# Side-chain swaps in a nanobody against a carrier domain-containing protein

The target was a carrier domain-containing protein, possibly a single domain of it.

Target sequence: MTTALAGTAEFRTLLEEELGLYLEEEDLDRPLDDFPDWDSVLLLRLVTVVERVVGRRIPVADLLEVRTFRQMHQVVTEP

Starting nanobody, numbered sequentially along the chain: QVQLQESGGGLVQPGGSLRLSCAASGFTFSNHDMYWVRQAPEKGLEWVSTIYAEGSETYYKDSVKGRFTVSRDNAKNTLYLQMNSLKPEDAAQYYCATVVEDETSTAYRGQGTQVTVSS

Here is the predicted structure of the unmutated complex.
């Protein structure tokens, strides 16, 4: 059972500590296009780190349609 | 040190085929998921395909499903991408990539190989 990323505070901490991406809570609802550092390479790094933390595979394709970091958090925490 | 070297690119006509190779060294290839990404002129890097370290699960961007096949040979430390039914929109610099979890999760990619599709 994966509760490590249950809240957005934990997700923001993971993004900051593992990927160097610093977001306020309000930033989670902004379009990903607003973040020029967000790209396919950072996505690969995120998937790798999140899989380690949540203990399950997260296919990259499941994350291609998200528009915000909040949606991304919802996808990576889905059972 | 991690090294990735792509090869096999070239010029083909629409509908043609190419097979890309990626030679890997400096890490335990068989323990790492591998990816193909590509970059077309005036565009950012685009994920194309994933193959898991366990070897049998593969995933593809929707626009290449049925046309591209990713595979790996762990004994040769080599990743492959078979590209069939190539379209002009597939023209790009193709990179193999991996993420190595040392102290930080570091993404590595090679220098790329160019695929050009024109009539």
């Amino acid at each position: 059972m994966t509760t490590a990323l249950a809240g957005t505070a934990e997700f923001r901490t993971l993004l900051e500590e593992e990927l160097g991406l610093y977001l306020e809570e309000e930033d989670l609802d902004r379009p990903l296009d607003d973040f020029p550092d967000w790209d396919s390479v950072l996505l690969l790094r995120l998937v790798t780190v999140v899989e380690r933390v949540v203990g399950r595979r997260i296919p990259v394709a499941d994350l291609l349609e998200v528009r915000t970091f909040r949606q991304m958090h919802q996808v990576v925490t889905e059972p | 040190q991690v090294q990735l070297q792509e090869s096999g690119g070239g010029l083909v006509q629409p509908g043609g085929s190419l097979r890309l190779s990626c030679a890997a060294s400096g890490f335990t290839f068989s323990n790492h998921d591998m990816y193909w990404v590509r970059q077309a002129p005036e565009k950012g890097l685009e994920w194309v395909s994933t193959i898991y370290a366990e070897g049998s699960e593969t995933y593809y961007k929707d626009s290449v499903k049925g046309r591209f096949t990713v595979s790996r040979d762990n004994a040769k430390n080599t990743l492959y991408l078979q590209m069939n039914s190539l379209k002009p929109e597939d023209a790009a610099q193709y990179y193999c990539a991996t993420v190595v979890e040392d102290e930080t999760s570091t993404a590595y990619r090679g220098q790329g190989t160019q695929v050009t599709v024109s009539s």

Every structure and every effect on binding described here was computed rather than measured.

## Round 1: V99L

All told, the V99L variant was predicted to bind the target far more weakly than the starting design, which remained the template, the best design so far. Val99, in the binder's CDR3, had rested against the helical target residues Leu44, Arg45 and Thr48. With leucine, no reliable complex emerged. Since both side chains are hydrophobic, the likely difficulty was leucine's extra length or different branching.

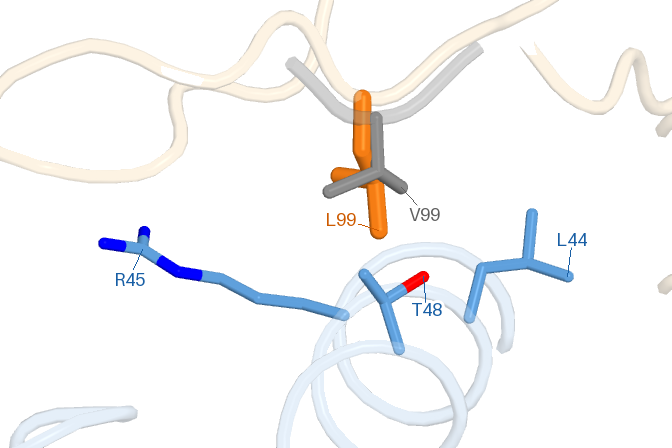
The V99L swap, with the old side chain in gray, the new one in orange and target residues Leu44, Arg45 and Thr48 in blue. Here and below, any dashes link polar atoms that lie close in one sampled model; a bond that most other predictions lack is treated as absent in the text.

## Round 2: A107S

For A107S, the model expected binding to fall steeply, and the swap was dropped. Ala107 of CDR3 had laid its methyl group against target Arg45, whereas the serine variant could not be placed with confidence. Arginine has a hydrocarbon stem beneath its charged tip, and a hydroxyl may have been a poor partner for that surface.

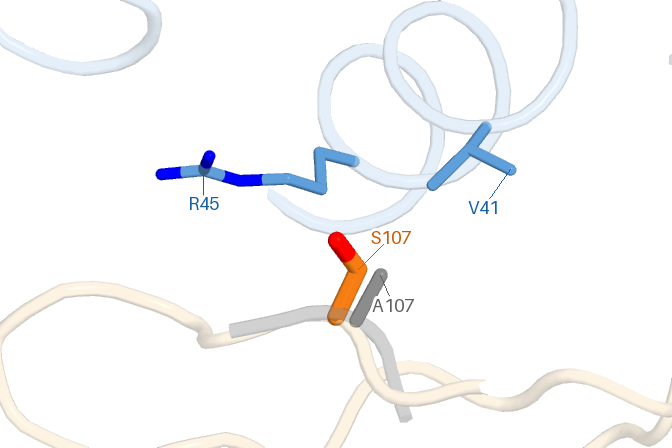
The A107S swap beside target residues Val41 and Arg45.

## Round 3: V99E

As a result of V99E, predicted affinity decreased sharply. The valine's packing against target Leu44, Arg45 and Thr48 gave way to an uncertain binding geometry. An acid might seem a natural partner for Arg45, but burying a carboxylate means stripping away its water, a cost that probably went unpaid here. The template kept its valine.

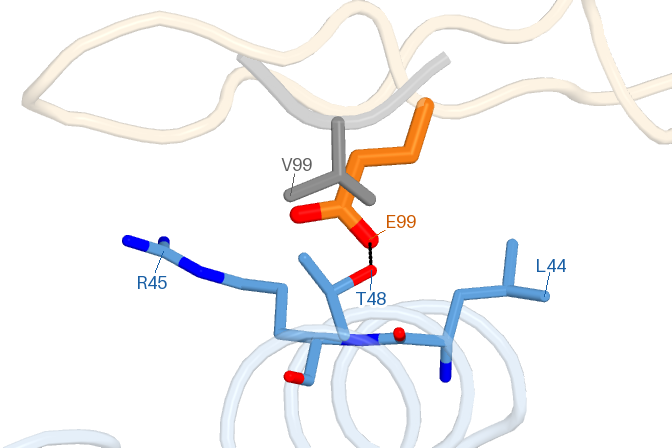
The V99E swap with target residues Leu44, Arg45 and Thr48.

## Round 4: Y52W

The computed affinity of the Y52W variant, set against the template, came out behind, so the swap was not kept. Tyr52 of CDR2 had lain against Arg57, in a loop of the target. Tryptophan also pairs well with arginine in general, yet this variant had no dependable pose. Its larger ring system may not have fitted the available space.

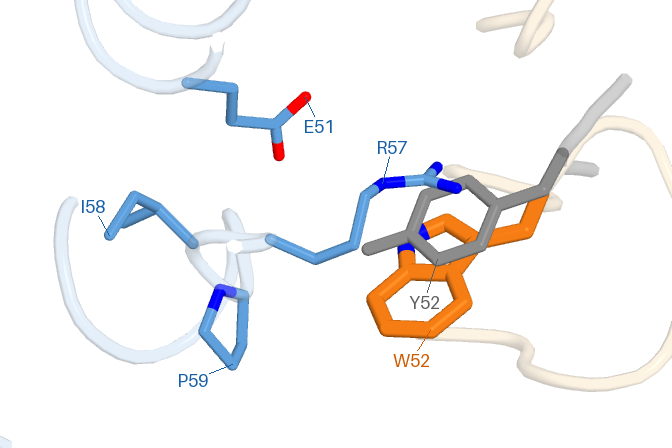
The Y52W swap near target residues Glu51, Arg57, Ile58 and Pro59.

## Round 5: Y52Q

Against the target, Y52Q made for a worse predicted binder and was set aside. Glutamine removed the ring that had met target Arg57, and the model could not settle on a complex. Together with the tryptophan result, this suggested that neither polarity nor aromaticity alone could stand in for tyrosine.

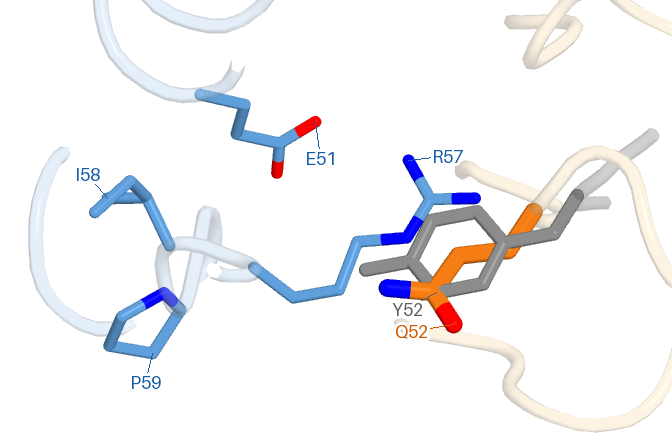
The Y52Q swap near target residues Glu51, Arg57, Ile58 and Pro59.

## Round 6: V99Q

All told, the V99Q variant bound the target much more weakly in the predictions, leaving the template unchanged. No trustworthy arrangement replaced the valine's contacts with target Leu44, Arg45 and Thr48. Glutamine resembles glutamate but is neutral, so charge alone could not explain the losses at this position. Length and shape were the more plausible common cause.

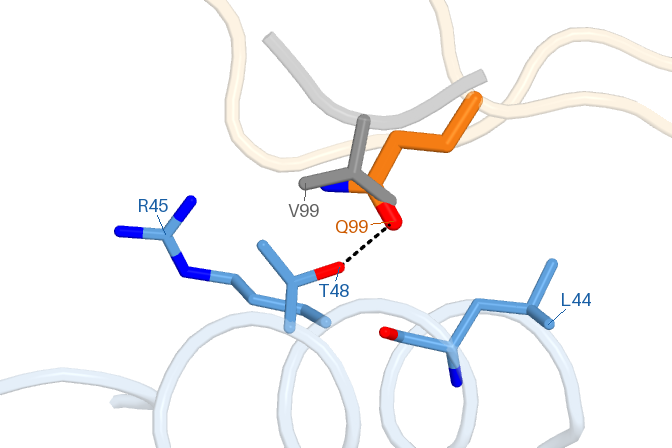
The V99Q swap with target residues Leu44, Arg45 and Thr48.

## Round 7: S105V

For S105V, the model expected binding to rise, and the variant became the template. Ser105 of CDR3 had made a backbone hydrogen bond to target Arg45. Valine preserved that bond and added packing against Arg45 and Val49, one helical turn apart on the target. Nearby, binder Glu101 gained packing against target Arg52, although it also came close to the like charge of target Glu18. The benefit probably came from covering more nonpolar surface while keeping the existing hydrogen bond.

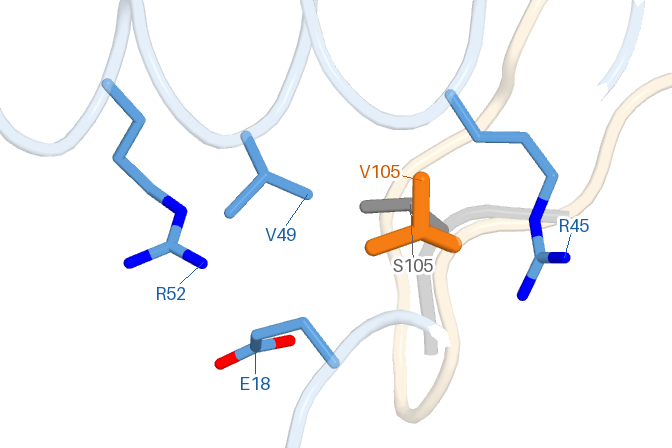
The S105V swap with target residues Glu18, Arg45, Val49 and Arg52.

## Round 8: V99L

As a result of V99L, now made on the template carrying Val105, modelled affinity again decreased greatly, and the swap was discarded. Binder Val99 had still sat against target Leu44, Arg45 and Thr48, and leucine again left the pose in doubt. Better packing nearby evidently did not make this position more forgiving.

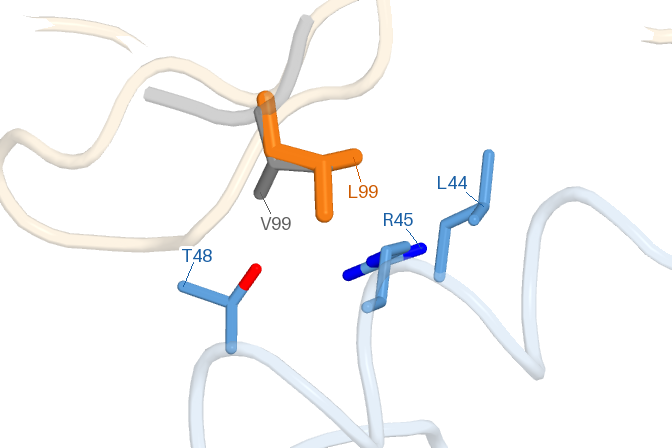
The V99L swap with target residues Leu44, Arg45 and Thr48.

## Round 9: V99W

The predicted affinity of the V99W variant, set against the template, came out far behind, so valine stayed. The largest side chain yielded no credible complex in place of the compact contact with target Leu44, Arg45 and Thr48. Extra hydrophobic area helps only where there is room for it, and here there appeared to be little.

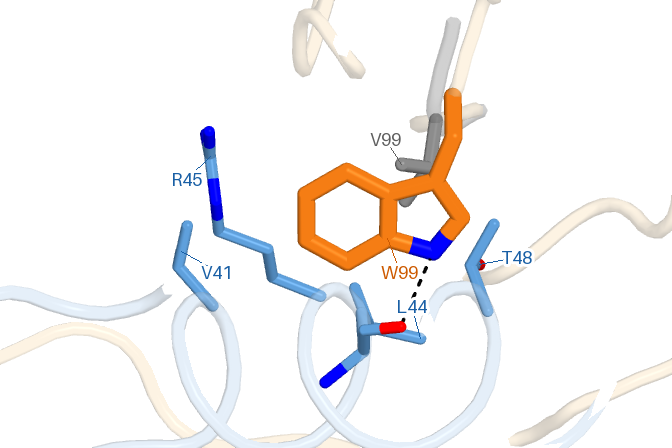
The V99W swap with target residues Val41, Leu44, Arg45 and Thr48.

## Round 10: Y59R

Against the target, Y59R made for a much worse binder in the model and was not carried forward. The binder's Tyr59, in CDR2, had leaned on the target's Pro59, a common pairing of an aromatic face with a proline ring. The arginine variant had no well-defined pose. Loss of the ring may have been responsible, as may the added positive charge in a loop facing target Arg57.

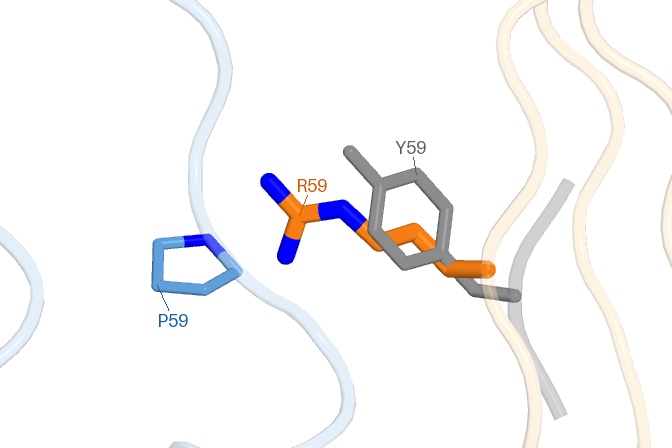
The Y59R swap beside target residue Pro59.

## Round 11: G55D

All told, the G55D variant was predicted to bind the target more strongly, and it became the template. Gly55 of CDR2 had made no lasting contact, whereas aspartate formed a salt bridge with target Arg57. The surroundings shifted too. Binder Glu57 gained a salt bridge to the same arginine, binder Asp33 lost its own, and binder Tyr52 gained a hydrogen bond and packing with target Glu51. An acid suited this positively charged part of the target, though the rearrangement may have shared in the gain.

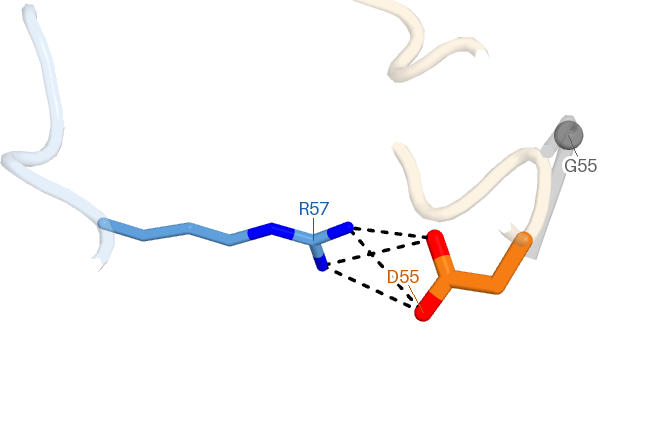
The G55D swap beside target residue Arg57, with the old binder laid onto the new pose.

## Round 12: A107F

For A107F, the model expected binding to rise, and the swap joined S105V and G55D in the template. Alanine had reached only target Arg45, while phenylalanine spread across Val41, Leu44 and Arg45. The gain came even though binder Tyr52 lost its hydrogen bond and packing with target Glu51. This stretch of helix apparently offered nonpolar surface that a methyl group had left uncovered.

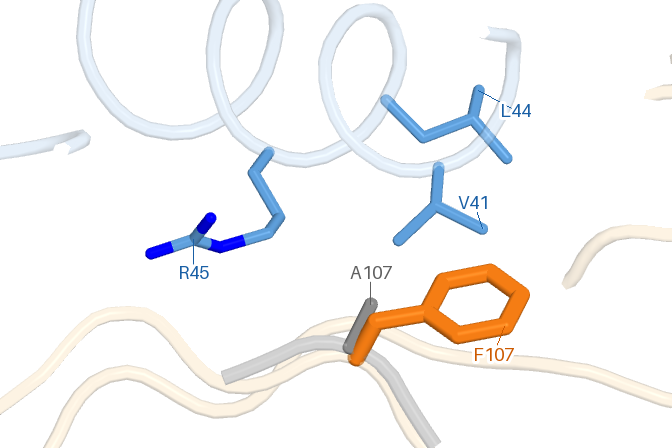
The A107F swap with target residues Val41, Leu44 and Arg45.

## Round 13: Y52E

As a result of Y52E, computed affinity decreased markedly, and tyrosine was retained. Glutamate still lay against target Arg57 and even added a salt bridge to it, so the contacts alone did not explain the loss. With binder Asp55 and Glu57 already serving that arginine, another acid may have offered little. As with tryptophan and glutamine, the particular fit of tyrosine seemed hard to replace.

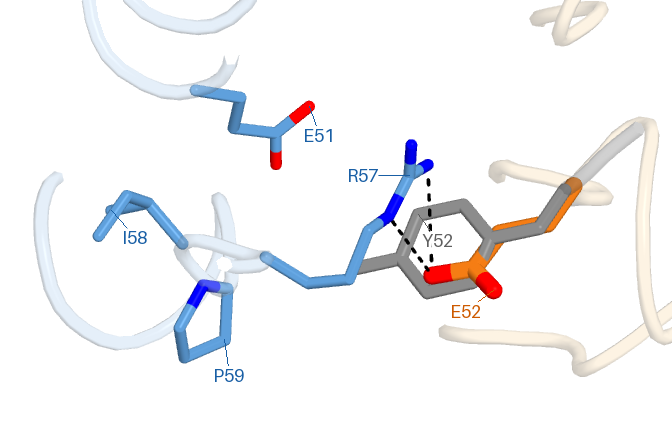
The Y52E swap near target residues Glu51, Arg57, Ile58 and Pro59.

## Round 14: H32Y

The predicted affinity of the H32Y variant, set against the template, came out about even. Neither histidine nor tyrosine at this CDR1 position held a steady contact with the target, which probably explained the indifference. A residue can belong to a binding loop without belonging to the interface. The template kept His32.

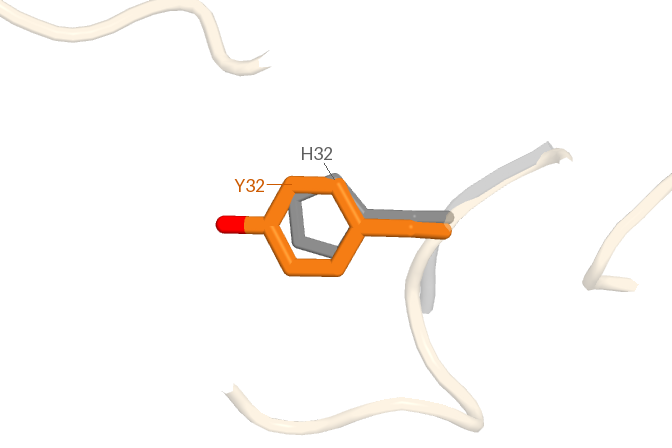
The H32Y swap, with no target residue close enough to be drawn.

## Round 15: V99N

Against the target, V99N made for a far worse predicted binder and was rejected. Asparagine formed hydrogen bonds to target Thr48 and the backbone of target Leu44, while binder Val105 gained contact with Thr48. Of the valine's packing, however, only that against Thr48 survived. The new hydrogen bonds presumably just replaced bonds to water and could not repay the lost fit against Leu44 and Arg45.

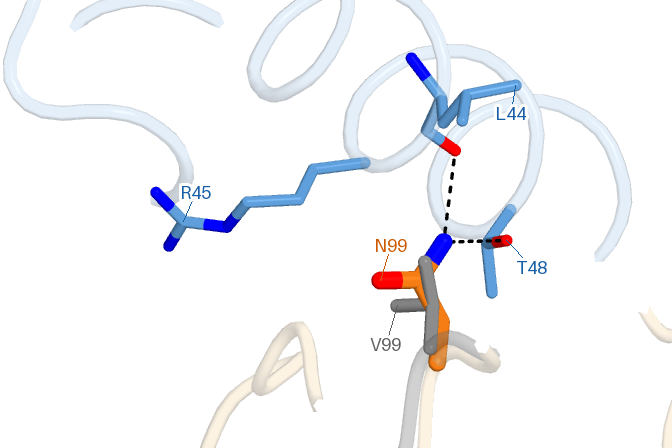
The V99N swap with target residues Leu44, Arg45 and Thr48.

## Round 16: Y35N

All told, the Y35N variant was expected to bind the target about as well as the template, which kept Tyr35. Both side chains at this CDR1 position touched target Leu44, and in the variant binder Tyr52 regained its hydrogen bond to target Glu51. Either the ring at position 35 contributed little or the recovered bond offset its loss.

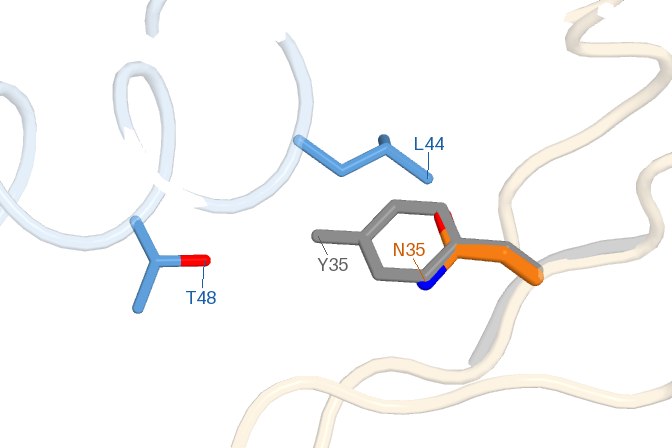
The Y35N swap with target residues Leu44 and Thr48.

## Round 17: D33N

For D33N, the model expected binding to rise, and the variant became the template. Asp33 of CDR1 had sat close to the like charge of target Glu51, and its salt bridge to target Arg57, lost in round 11, had since reappeared. Asparagine gave up that bridge and only grazed Glu51, while binder Tyr52 gained both a hydrogen bond and packing with that glutamate. Relief of repulsion seemed to outweigh the loss of a bridge to an arginine that had other partners.

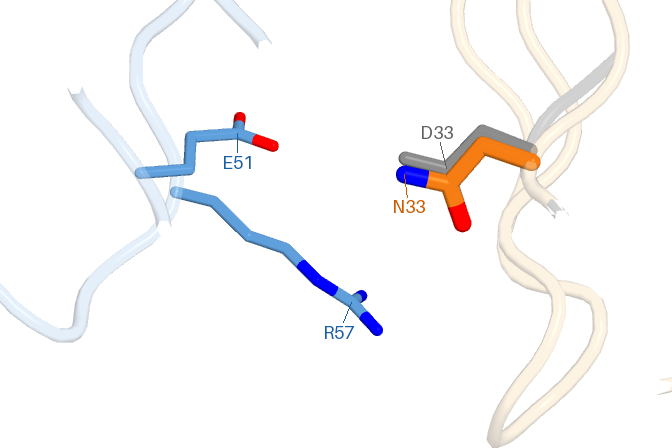
The D33N swap with target residues Glu51 and Arg57.

## Round 18: N33G

After N33G, predicted affinity roughly held, and Asn33 stayed in the template. The asparagine's faint contact with target Glu51 disappeared, and glycine made no steady contact in its place. That the whole side chain could go suggested that the preceding gain had come from removing a negative charge, with little owed to asparagine itself.

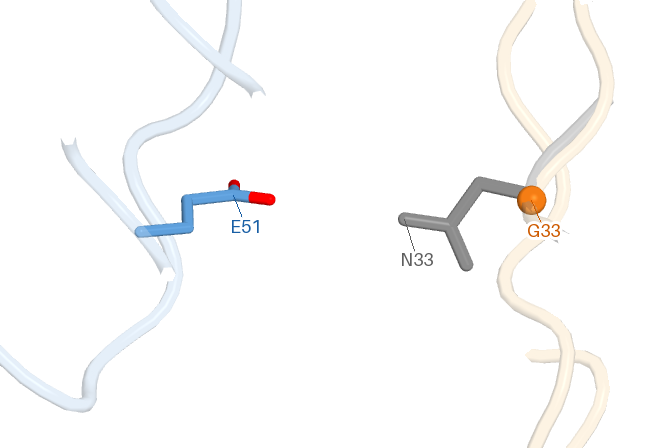
The N33G swap beside target residue Glu51.

## Round 19: F107E

The modelled affinity of the F107E variant, set against the template, came out far behind, so phenylalanine was kept. In this template the ring lay against target Val41 and Arg45. Glutamate touched the same residues but formed no salt bridge with the arginine. Binder Asp62 was no longer close to the like charge of target Glu65, yet this did not rescue the variant. Read alongside the serine result, the loss pointed to a preference for nonpolar side chains at position 107.

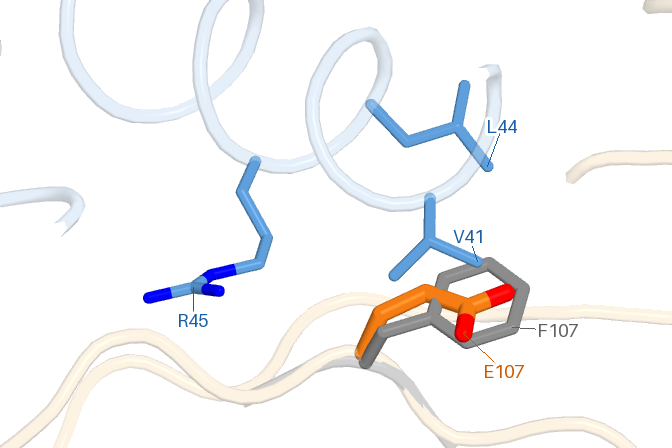
The F107E swap with target residues Val41, Leu44 and Arg45.

## The resulting design

The best design was the template from round 17, carrying D33N, G55D, S105V and A107F. It was predicted to bind far better than the starting nanobody, and its interface was modelled with confidence.

Final sequence: QVQLQESGGGLVQPGGSLRLSCAASGFTFSNHNMYWVRQAPEKGLEWVSTIYAEDSETYYKDSVKGRFTVSRDNAKNTLYLQMNSLKPEDAAQYYCATVVEDETVTFYRGQGTQVTVSS

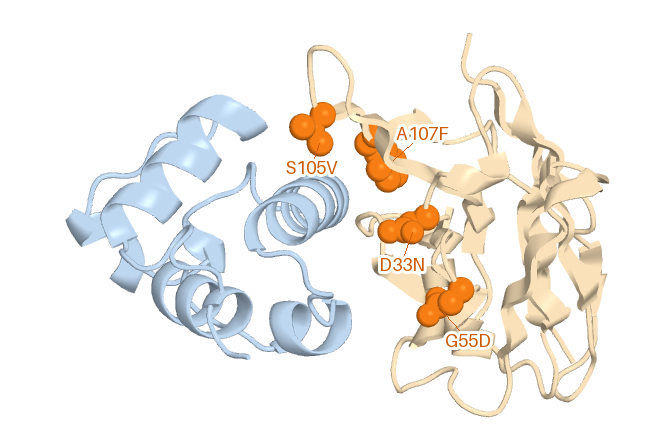
The whole final complex, with the target in pale blue, the binder in pale orange and the side chains that differ from the start as orange spheres.

## What the target wanted from a binder

Along the target's helical surface from Val41 to Val49, the predictions favored nonpolar CDR3 side chains sized to each site. Position 99 called for compact valine, which far outperformed leucine, tryptophan, glutamate, glutamine and asparagine. Positions 105 and 107 rewarded added packing, from valine and phenylalanine respectively.

Around target Glu51 and Arg57, the predictions favored tyrosine at binder position 52, an acid at 55 alongside binder Glu57, and an uncharged residue at 33. They also preferred tyrosine to arginine at binder position 59. Other modelled contacts went untested: binder Glu101 formed a salt bridge with target Arg52, framework Trp47 covered target Val60, Ala61 and Leu64, and framework Leu45 made a backbone hydrogen bond to target Ser40. Binder positions 32 and 35 each tolerated the swap tried there.

The choices to avoid, by these predictions, were extra bulk or polarity at binder position 99, polar residues at 107, replacement of Tyr52, and an acid at 33 beside target Glu51. Although the target presented several arginines, an added acid helped only where it reached one without displacing a side chain that already packed against the target.